A protein surface made of hydrophobic side chains, small polar groups and scattered charges poses a mixed problem: a binder must cover the greasy parts while leaving the polar ones access to water or a partner. Here that surface belongs to an anti-sigma factor antagonist from Cytophagales, and the binder is a helical miniprotein of 94 residues.

Target sequence: MKLTYTLEKENKAHFLFVKGDLIGDEVGPKLVELVSDAVNDGIKYFVVDLSEIRYISSSGIGLLITMLTKMRNAGGEVYLTSPSEHVKKLLIITKLNNIFTVFESIEEAKSKI

Starting binder: SRRLRRRAKRELRRFLVDDAGFSEDEVERILRYFDDALDEMSEDVAEDFLEYFLRRIDETDDEDERESITKLFAKIAALEAPEEEREYFLRRLQ

Predicted complex (target, then binder):
Amino acid sequence: MKLTYTLEKENKAHFLFVKGDLIGDEVGPKLVELVSDAVNDGIKYFVVDLSEIRYISSSGIGLLITMLTKMRNAGGEVYLTSPSEHVKKLLIITKLNNIFTVFESIEEAKSKI
Amino acid sequence: SRRLRRRAKRELRRFLVDDAGFSEDEVERILRYFDDALDEMSEDVAEDFLEYFLRRIDETDDEDERESITKLFAKIAALEAPEEEREYFLRRLQ
């Protein structure tokens, strides 16, 4: 299933809602551009909601790392929210939960912004 | 960059052989899966991915942390494997 997304902009954070399979397809460069735009706008928190993600590939992890790197280079952060049980298990077994700050919900992430 | 990719693969190979005890066949398969993952990324994403990996290795003096970072990237490569082989590699990399 191809990746789709919606971006919601707030004063302190951008919220990216992604749906489908997080893979290194042609949508990936567009998501990187959204992060670059957020950096240019002075946004310090970029939140990626995973509630509708079924699967994350190695290239999808690469995409998340690129987003993290760009935000951190600008003094910001990337938060991941609402992973399914399958995605949560993936994050734990790979230890990506040691690299990314993961919240159970968007509301929890907002409390840290 | 081909240079960053080559260095990253050398770091992975050293860990897989010396620390994790994988056979040469298994090492070559994991390295191929690593290449497959990078080949699915755009050039800019692949470069950032490789730079992140190597920078984390270069910036730490702690051997345990270096091993942990290298193991993470081996696990990411293993995600490209077919399901049964993937589960095997991830178990071995625990």
């Amino acid at each position: 299933m191809k990746l789709t997304y919606t971006l919601e902009k707030e004063n302190k954070a951008h919220f990216l809602f992604v749906k489908g399979d997080l893979i290194g397809d042609e949508v990936g460069p567009k998501l990187v551009e959204l992060v670059s735009d957020a950096v240019n706008d002075g946004i310090k928190y970029f939140v990626v909601d995973l509630s509708e993600i079924r699967y994350i590939s190695s290239s999808g992890i690469g995409l998340l790392i690129t987003m993290l790197t760009k935000m951190r280079n600008a003094g910001g952060e990337v938060y991941l929210t609402s992973p399914s049980e399958h995605v949560k298990k993936l994050l734990i077994i790979t230890k990506l939960n040691n690299i990314f700050t993961v919240f159970e919900s968007i509301e929890e992430a907002k409390s840290k912004i | 960059s081909r240079r960053l990719r080559r260095r990253a693969k050398r770091e992975l190979r050293r860990f897989l052989v010396d620390d994790a005890g994988f056979s040469e066949d298994e090492v070559e398969r994991i390295l191929r899966y690593f290449d497959d993952a990078l080949d699915e990324m755009s050039e800019d994403v692949a470069e950032d991915f490789l730079e992140y990996f190597l920078r984390r290795i270069d910036e730490t003096d702690d051997e345990d942390e270096r091993e942990s970072i290298t193991k993470l990237f081996a696990k990411i490569a293993a995600l490209e494997a077919p399901e049964e082989e993937r589960e095997y590699f991830l178990r071995r990399l625990q």

Every structure here is a computer model, and every effect on binding is predicted from those models rather than measured. Each variant is built from, and compared with, the best design so far, called the incumbent.

## Threonine at 48

In binder helix 3, D48 rests against target T66 and forms a salt bridge with target K70. What does D48T do?

The replacement is predicted to stabilize the complex, and it is carried forward. T48 gives up the salt bridge but touches target T69 as well as T66, while binder V45 gains a backbone hydrogen bond to T66. An uncharged residue may suit this threonine patch better than a carboxylate, which is costly to strip of water.

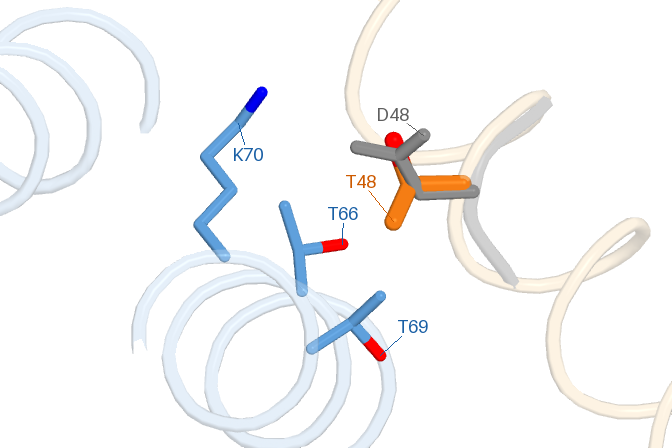
D48T beside target T66, T69 and K70, with the old side chain gray, the new one orange and target residues blue. Here and below, any dashes link polar atoms that lie close in one sampled model; the description keeps to bonds found in a majority of the models.

## Positions 22, 48 and 79

Binder F22 lies in a loop without lasting target contact, T48 touches target T66 and T69, and L79 meets target L90. How do F22L, T48D and L79V fare together?

They are predicted to destabilize the complex. D48 recovers its salt bridge and V79 still reaches target L90, but binder V45 loses target T66 and binder L72 loses target T94. Undoing D48T probably contributes, although the three effects cannot be separated.

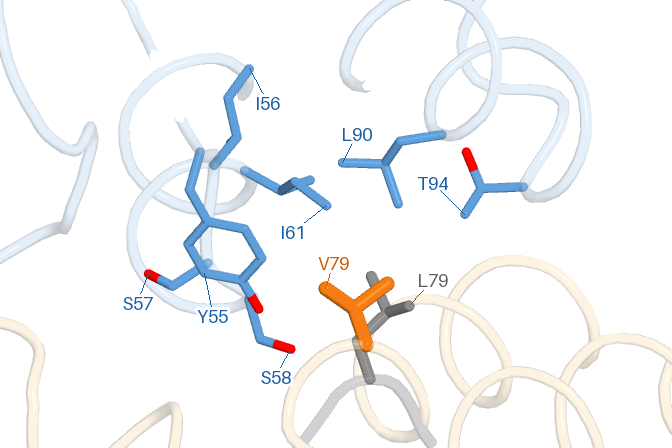
L79V among target residues including S58, I61, L90 and T94.

## Methionine at 49

The ring of binder F49, in helix 3, lies against target G62 and I65. What follows from F49M?

Strong destabilization is predicted, and the model finds no reliable placement for the binder. Glycine leaves an open spot on a helix surface, which a flat, rigid ring plausibly covers better than a flexible chain.

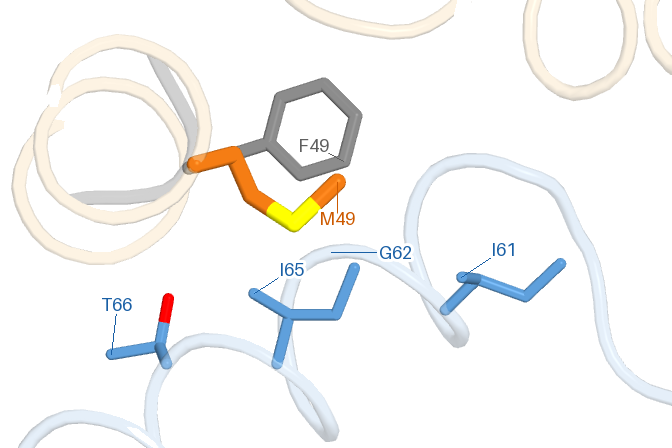
F49M laid onto the incumbent's pose, near target I61, G62, I65 and T66.

## Phenylalanine at 79

Binder L79, in helix 4, contacts target L90. How does the site respond to the larger side chain of L79F?

This variant is predicted to destabilize the complex. F79 touches both L90 and T94 of the target, so the contacts alone do not explain the result. Leucine's shape may simply fit with less strain.

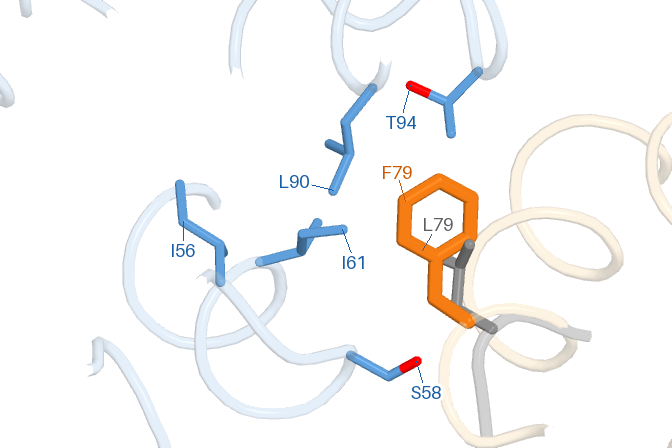
L79F with target I56, S58, I61, L90 and T94.

## Arginine at 71

Binder K71, also in helix 4, makes no persistent contact with the target. Does K71R matter?

It is predicted to stabilize the complex, and it joins D48T in the incumbent. R71 has no regular partner on the target either, so the interface offers no explanation. An effect on the binder's own helix is possible.

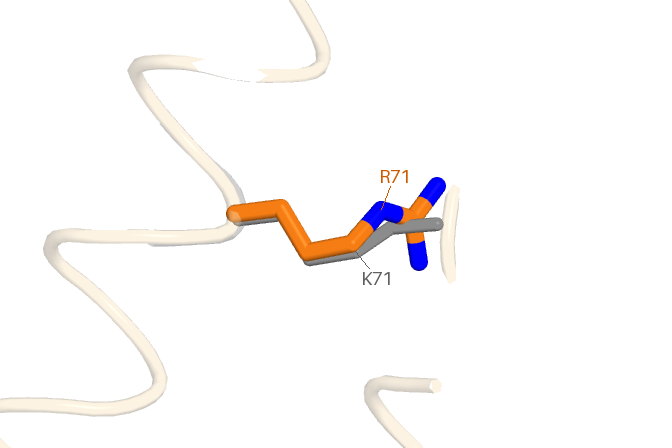
K71R, with no target residue close enough to be drawn.

## Isoleucine at 75

In helix 4, binder K75 hydrogen-bonds to the backbone of target I93 and leans on target T94. What happens with K75I?

The prediction is a less stable complex. I75 touches both residues, but its side chain cannot form the hydrogen bond. Elsewhere, binder F53 gains target I65 and I99, while binder E40 loses its bond to target S59, and binder F49 and L72 lose target G62 and L96, respectively. The cost may therefore be spread across the interface.

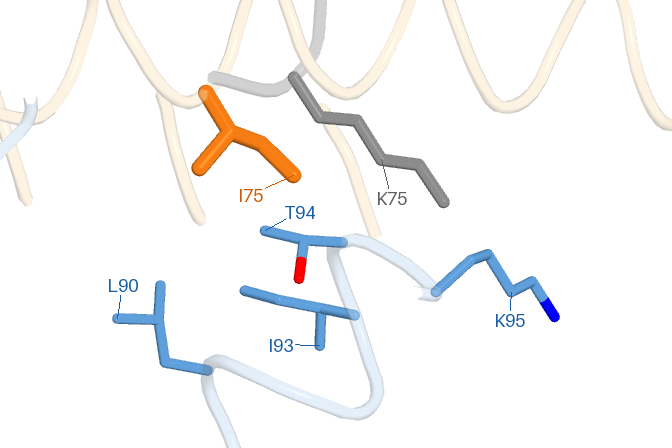
K75I beside target L90, I93, T94 and K95.

## Phenylalanine at 41

From a binder loop, M41 settles against target S59 and G62. What is the effect of M41F?

It is predicted to destabilize the complex greatly. F41 keeps those contacts and adds target S58, but binder I76 loses its backbone hydrogen bond to that serine. The stiff ring may crowd a spot to which methionine can mould itself.

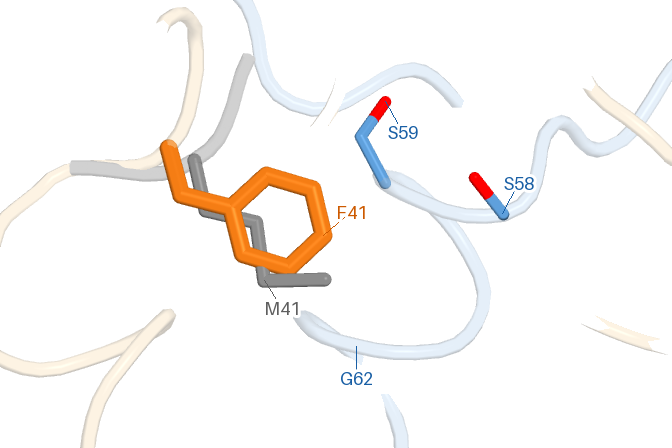
M41F against target S58, S59 and G62.

## Tryptophan at 75

The incumbent still has K75, bonded to the target's I93 backbone and touching its T94. How does K75W compare?

A large loss of stability is predicted for the complex. W75 spreads over target L90, I93 and T94, while binder L79 loses target L90 and the binder's own L90 loses target I93. The bulky indole seems to displace neighbours that already cover this patch.

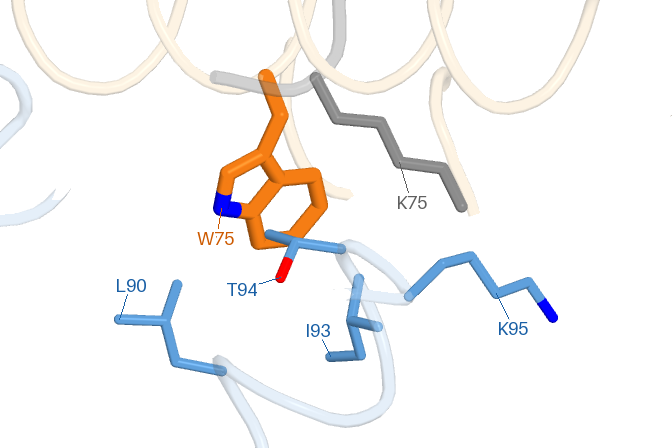
K75W with target L90, I93, T94 and K95.

## Aspartate at 40

Binder E40, in helix 2, hydrogen-bonds to target S59. What comes of shortening it with E40D?

The predicted stability of the complex is about the same, and the incumbent stays. D40 only grazes target G24 and S59. The original bond is probably worth little, as is common when water can take a partner's place.

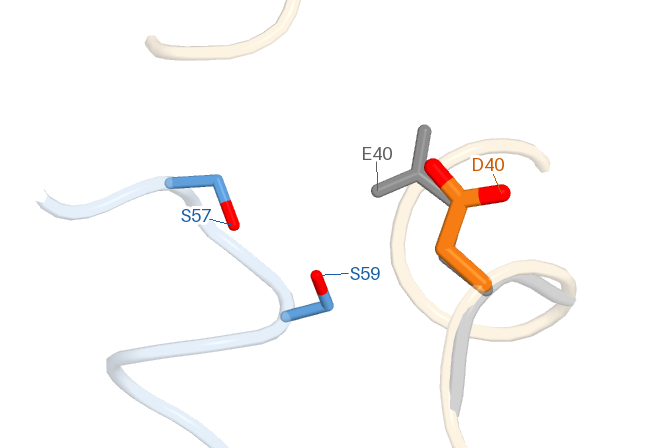
E40D near target S57 and S59.

## Positions 44, 79 and 80

Binder D44 forms a salt bridge with target K70, L79 touches target L90, and E80 both rests on and hydrogen-bonds to target S58. What do D44P, L79F and E80R do together?

The combination is predicted to destabilize the complex severely. P44 has no lasting target contact, F79 keeps target L90, and R80 holds target S58 only through a backbone hydrogen bond. L79F is unfavorable alone, and the lost salt bridge, a proline in helix 3 or the charge reversal could each add to the cost.

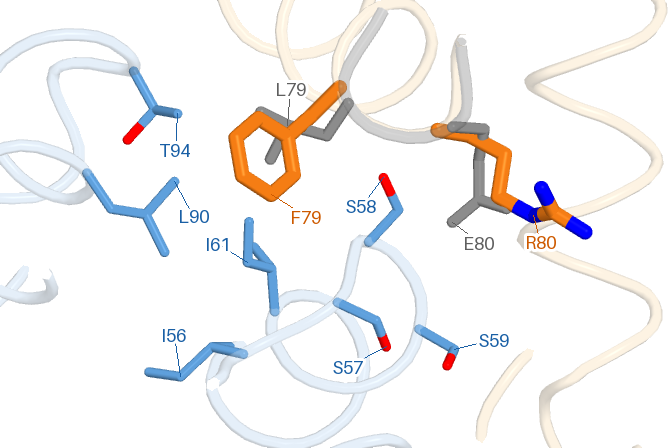
L79F and E80R among target residues including S58, I61, L90 and T94.

## Glutamine at 75

Binder K75 offers a charged amine to the backbone of target I93 and lies along target T94. What does the neutral amide of K75Q bring?

It brings strong predicted destabilization. Q75 keeps both the hydrogen bond and the packing, so the contacts do not account for this. Lysine's charge or reach may matter, though charge alone cannot explain why isoleucine costs less.

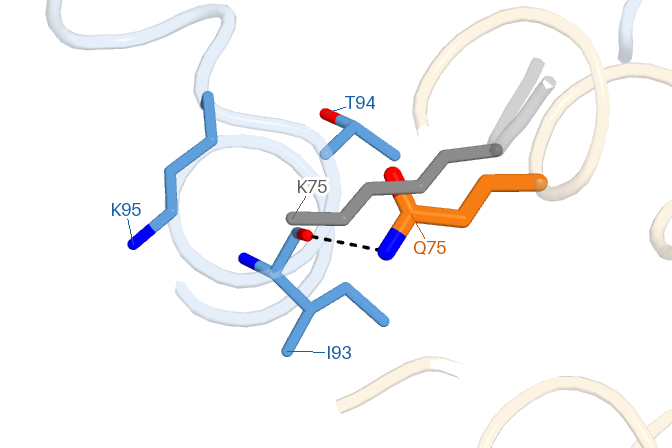
K75Q beside target I93, T94 and K95.

## Positions 49, 72 and 80

Binder F49 covers target G62 and I65, L72 sits against target T94, L96 and I99, and E80 engages target S58. What results from F49I, L72F and E80K?

The complex is predicted to be far less stable, and no dependable binding arrangement emerges. Removing the F49 ring is a reasonable suspect given F49M, but added bulk at 72 and reversed charge at 80 may also contribute.

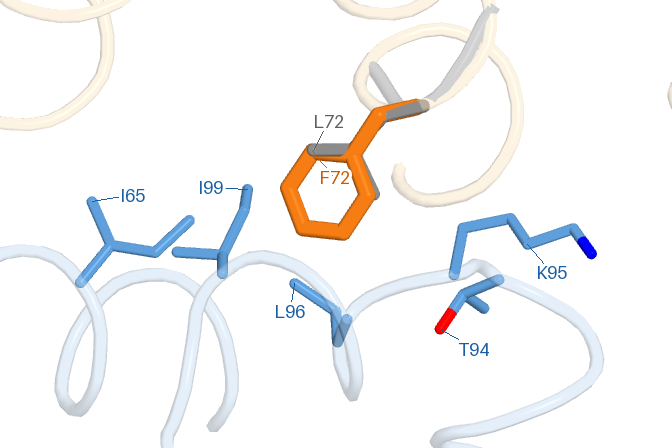
L72F laid onto the incumbent's pose, with target I65, T94, K95, L96 and I99.

## Tyrosine at 45

In helix 3, binder V45 nestles against target G62 and T66, with a backbone hydrogen bond to the latter. How does V45Y fare?

It is predicted to destabilize the complex sharply, leaving the binder's position uncertain. The two helices probably approach too closely here to admit a tyrosine.

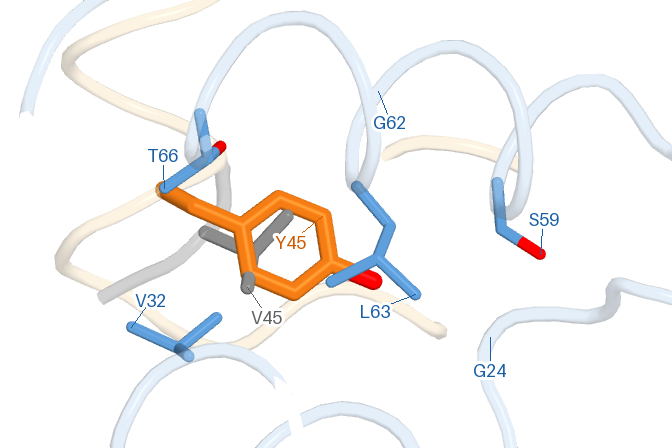
V45Y among target residues including V32, G62, L63 and T66.

## Arginine at 75

K75R keeps the positive charge of the binder lysine that meets target T94 and the I93 backbone. What is its effect?

The model predicts a destabilized complex, though less so than with glutamine or tryptophan. R75 retains both interactions and also touches target K95. Bringing two positive side chains together may carry a penalty.

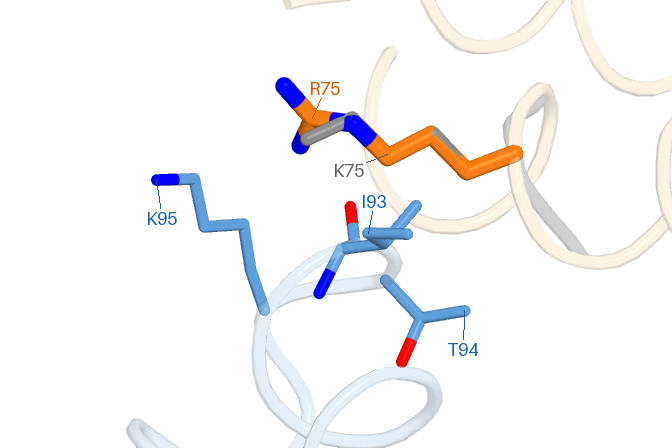
K75R next to target I93, T94 and K95.

## Positions 40, 48 and 75

Binder E40 bonds to target S59, T48 touches target T66 and T69, and K75 engages target I93 and T94. What happens when E40D, T48G and K75I are combined?

Together they are predicted to stabilize the complex, and all three enter the incumbent. D40 only brushes target G24, D25 and S59, G48 makes a backbone hydrogen bond to target T69, and I75 rests on target T94. Binder F49 gains a backbone hydrogen bond to target T66, and binder R55 bonds to target N73. Packing is lost between binder V45 and target T66, and between binder L72 and target L96.

Alone, E40D is neutral and K75I unfavorable, which suggests that glycine lets helix 3 settle closer to the target. T48G is never tested alone, however, so the gain belongs to the combination.

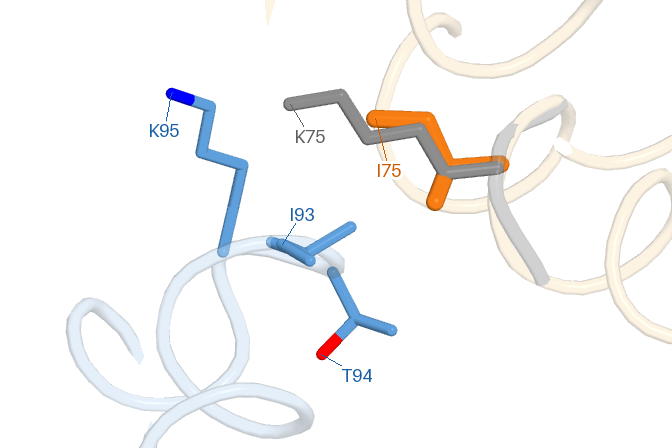
K75I with target I93, T94 and K95.

## Asparagine at 41

Binder M41 still lies against target S59 and G62. What does the shorter, polar side chain of M41N do?

Marked destabilization is predicted, and the binder can no longer be placed with confidence. Asparagine probably lacks the reach and nonpolar surface that methionine supplies. Taken with M41F, this points to a need for both hydrophobicity and flexibility.

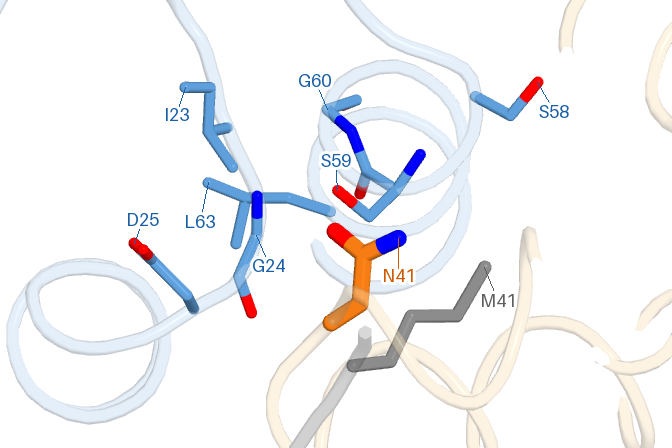
M41N laid onto the incumbent's pose, near target residues including G24, S58, S59 and L63.

## The resulting design

The best design overall carries E40D, D48G, K71R and K75I relative to the start, and it is predicted to form a far more stable complex than the starting binder.

Final binder: SRRLRRRAKRELRRFLVDDAGFSEDEVERILRYFDDALDDMSEDVAEGFLEYFLRRIDETDDEDERESITRLFAIIAALEAPEEEREYFLRRLQ

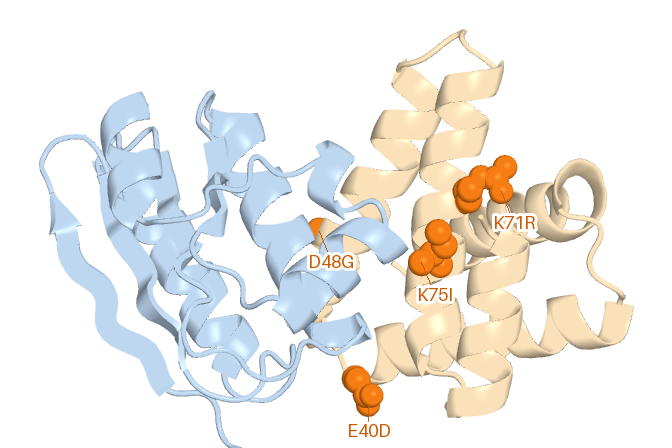
The whole final complex, with the target pale blue, the binder pale orange and side chains that differ from the start as orange spheres.

## What this target wants

The predictions favor closely fitted nonpolar side chains around target G62: flexible M41, compact V45 and aromatic F49 on the binder. Binder Y52, L72, I76, L79 and L90 extend that cover over target I61, I65, L90, I93 and I99. Of these, only position 79 is varied alone, and there leucine is preferred to phenylalanine.

Polar contacts border this core, with binder D44 pairing with target K70, R55 with target N73, and E80 with target S58, although their separate contributions are untested. On the binder, the predictions favor a small uncharged residue at 48 and arginine at 71, and they accept either acid at 40. At 75, lysine beats every single replacement tried, and isoleucine is favored only alongside D40 and G48.

The predictions argue against large rings at binder positions 41, 45, 75 and 79, a short polar residue at 41, and loss of the ring at 49. Proline at 44 and positive charge at 80 are suspect, but appear only in combinations. Touching more of this target does not by itself improve predicted binding, especially when a new side chain disturbs its neighbours.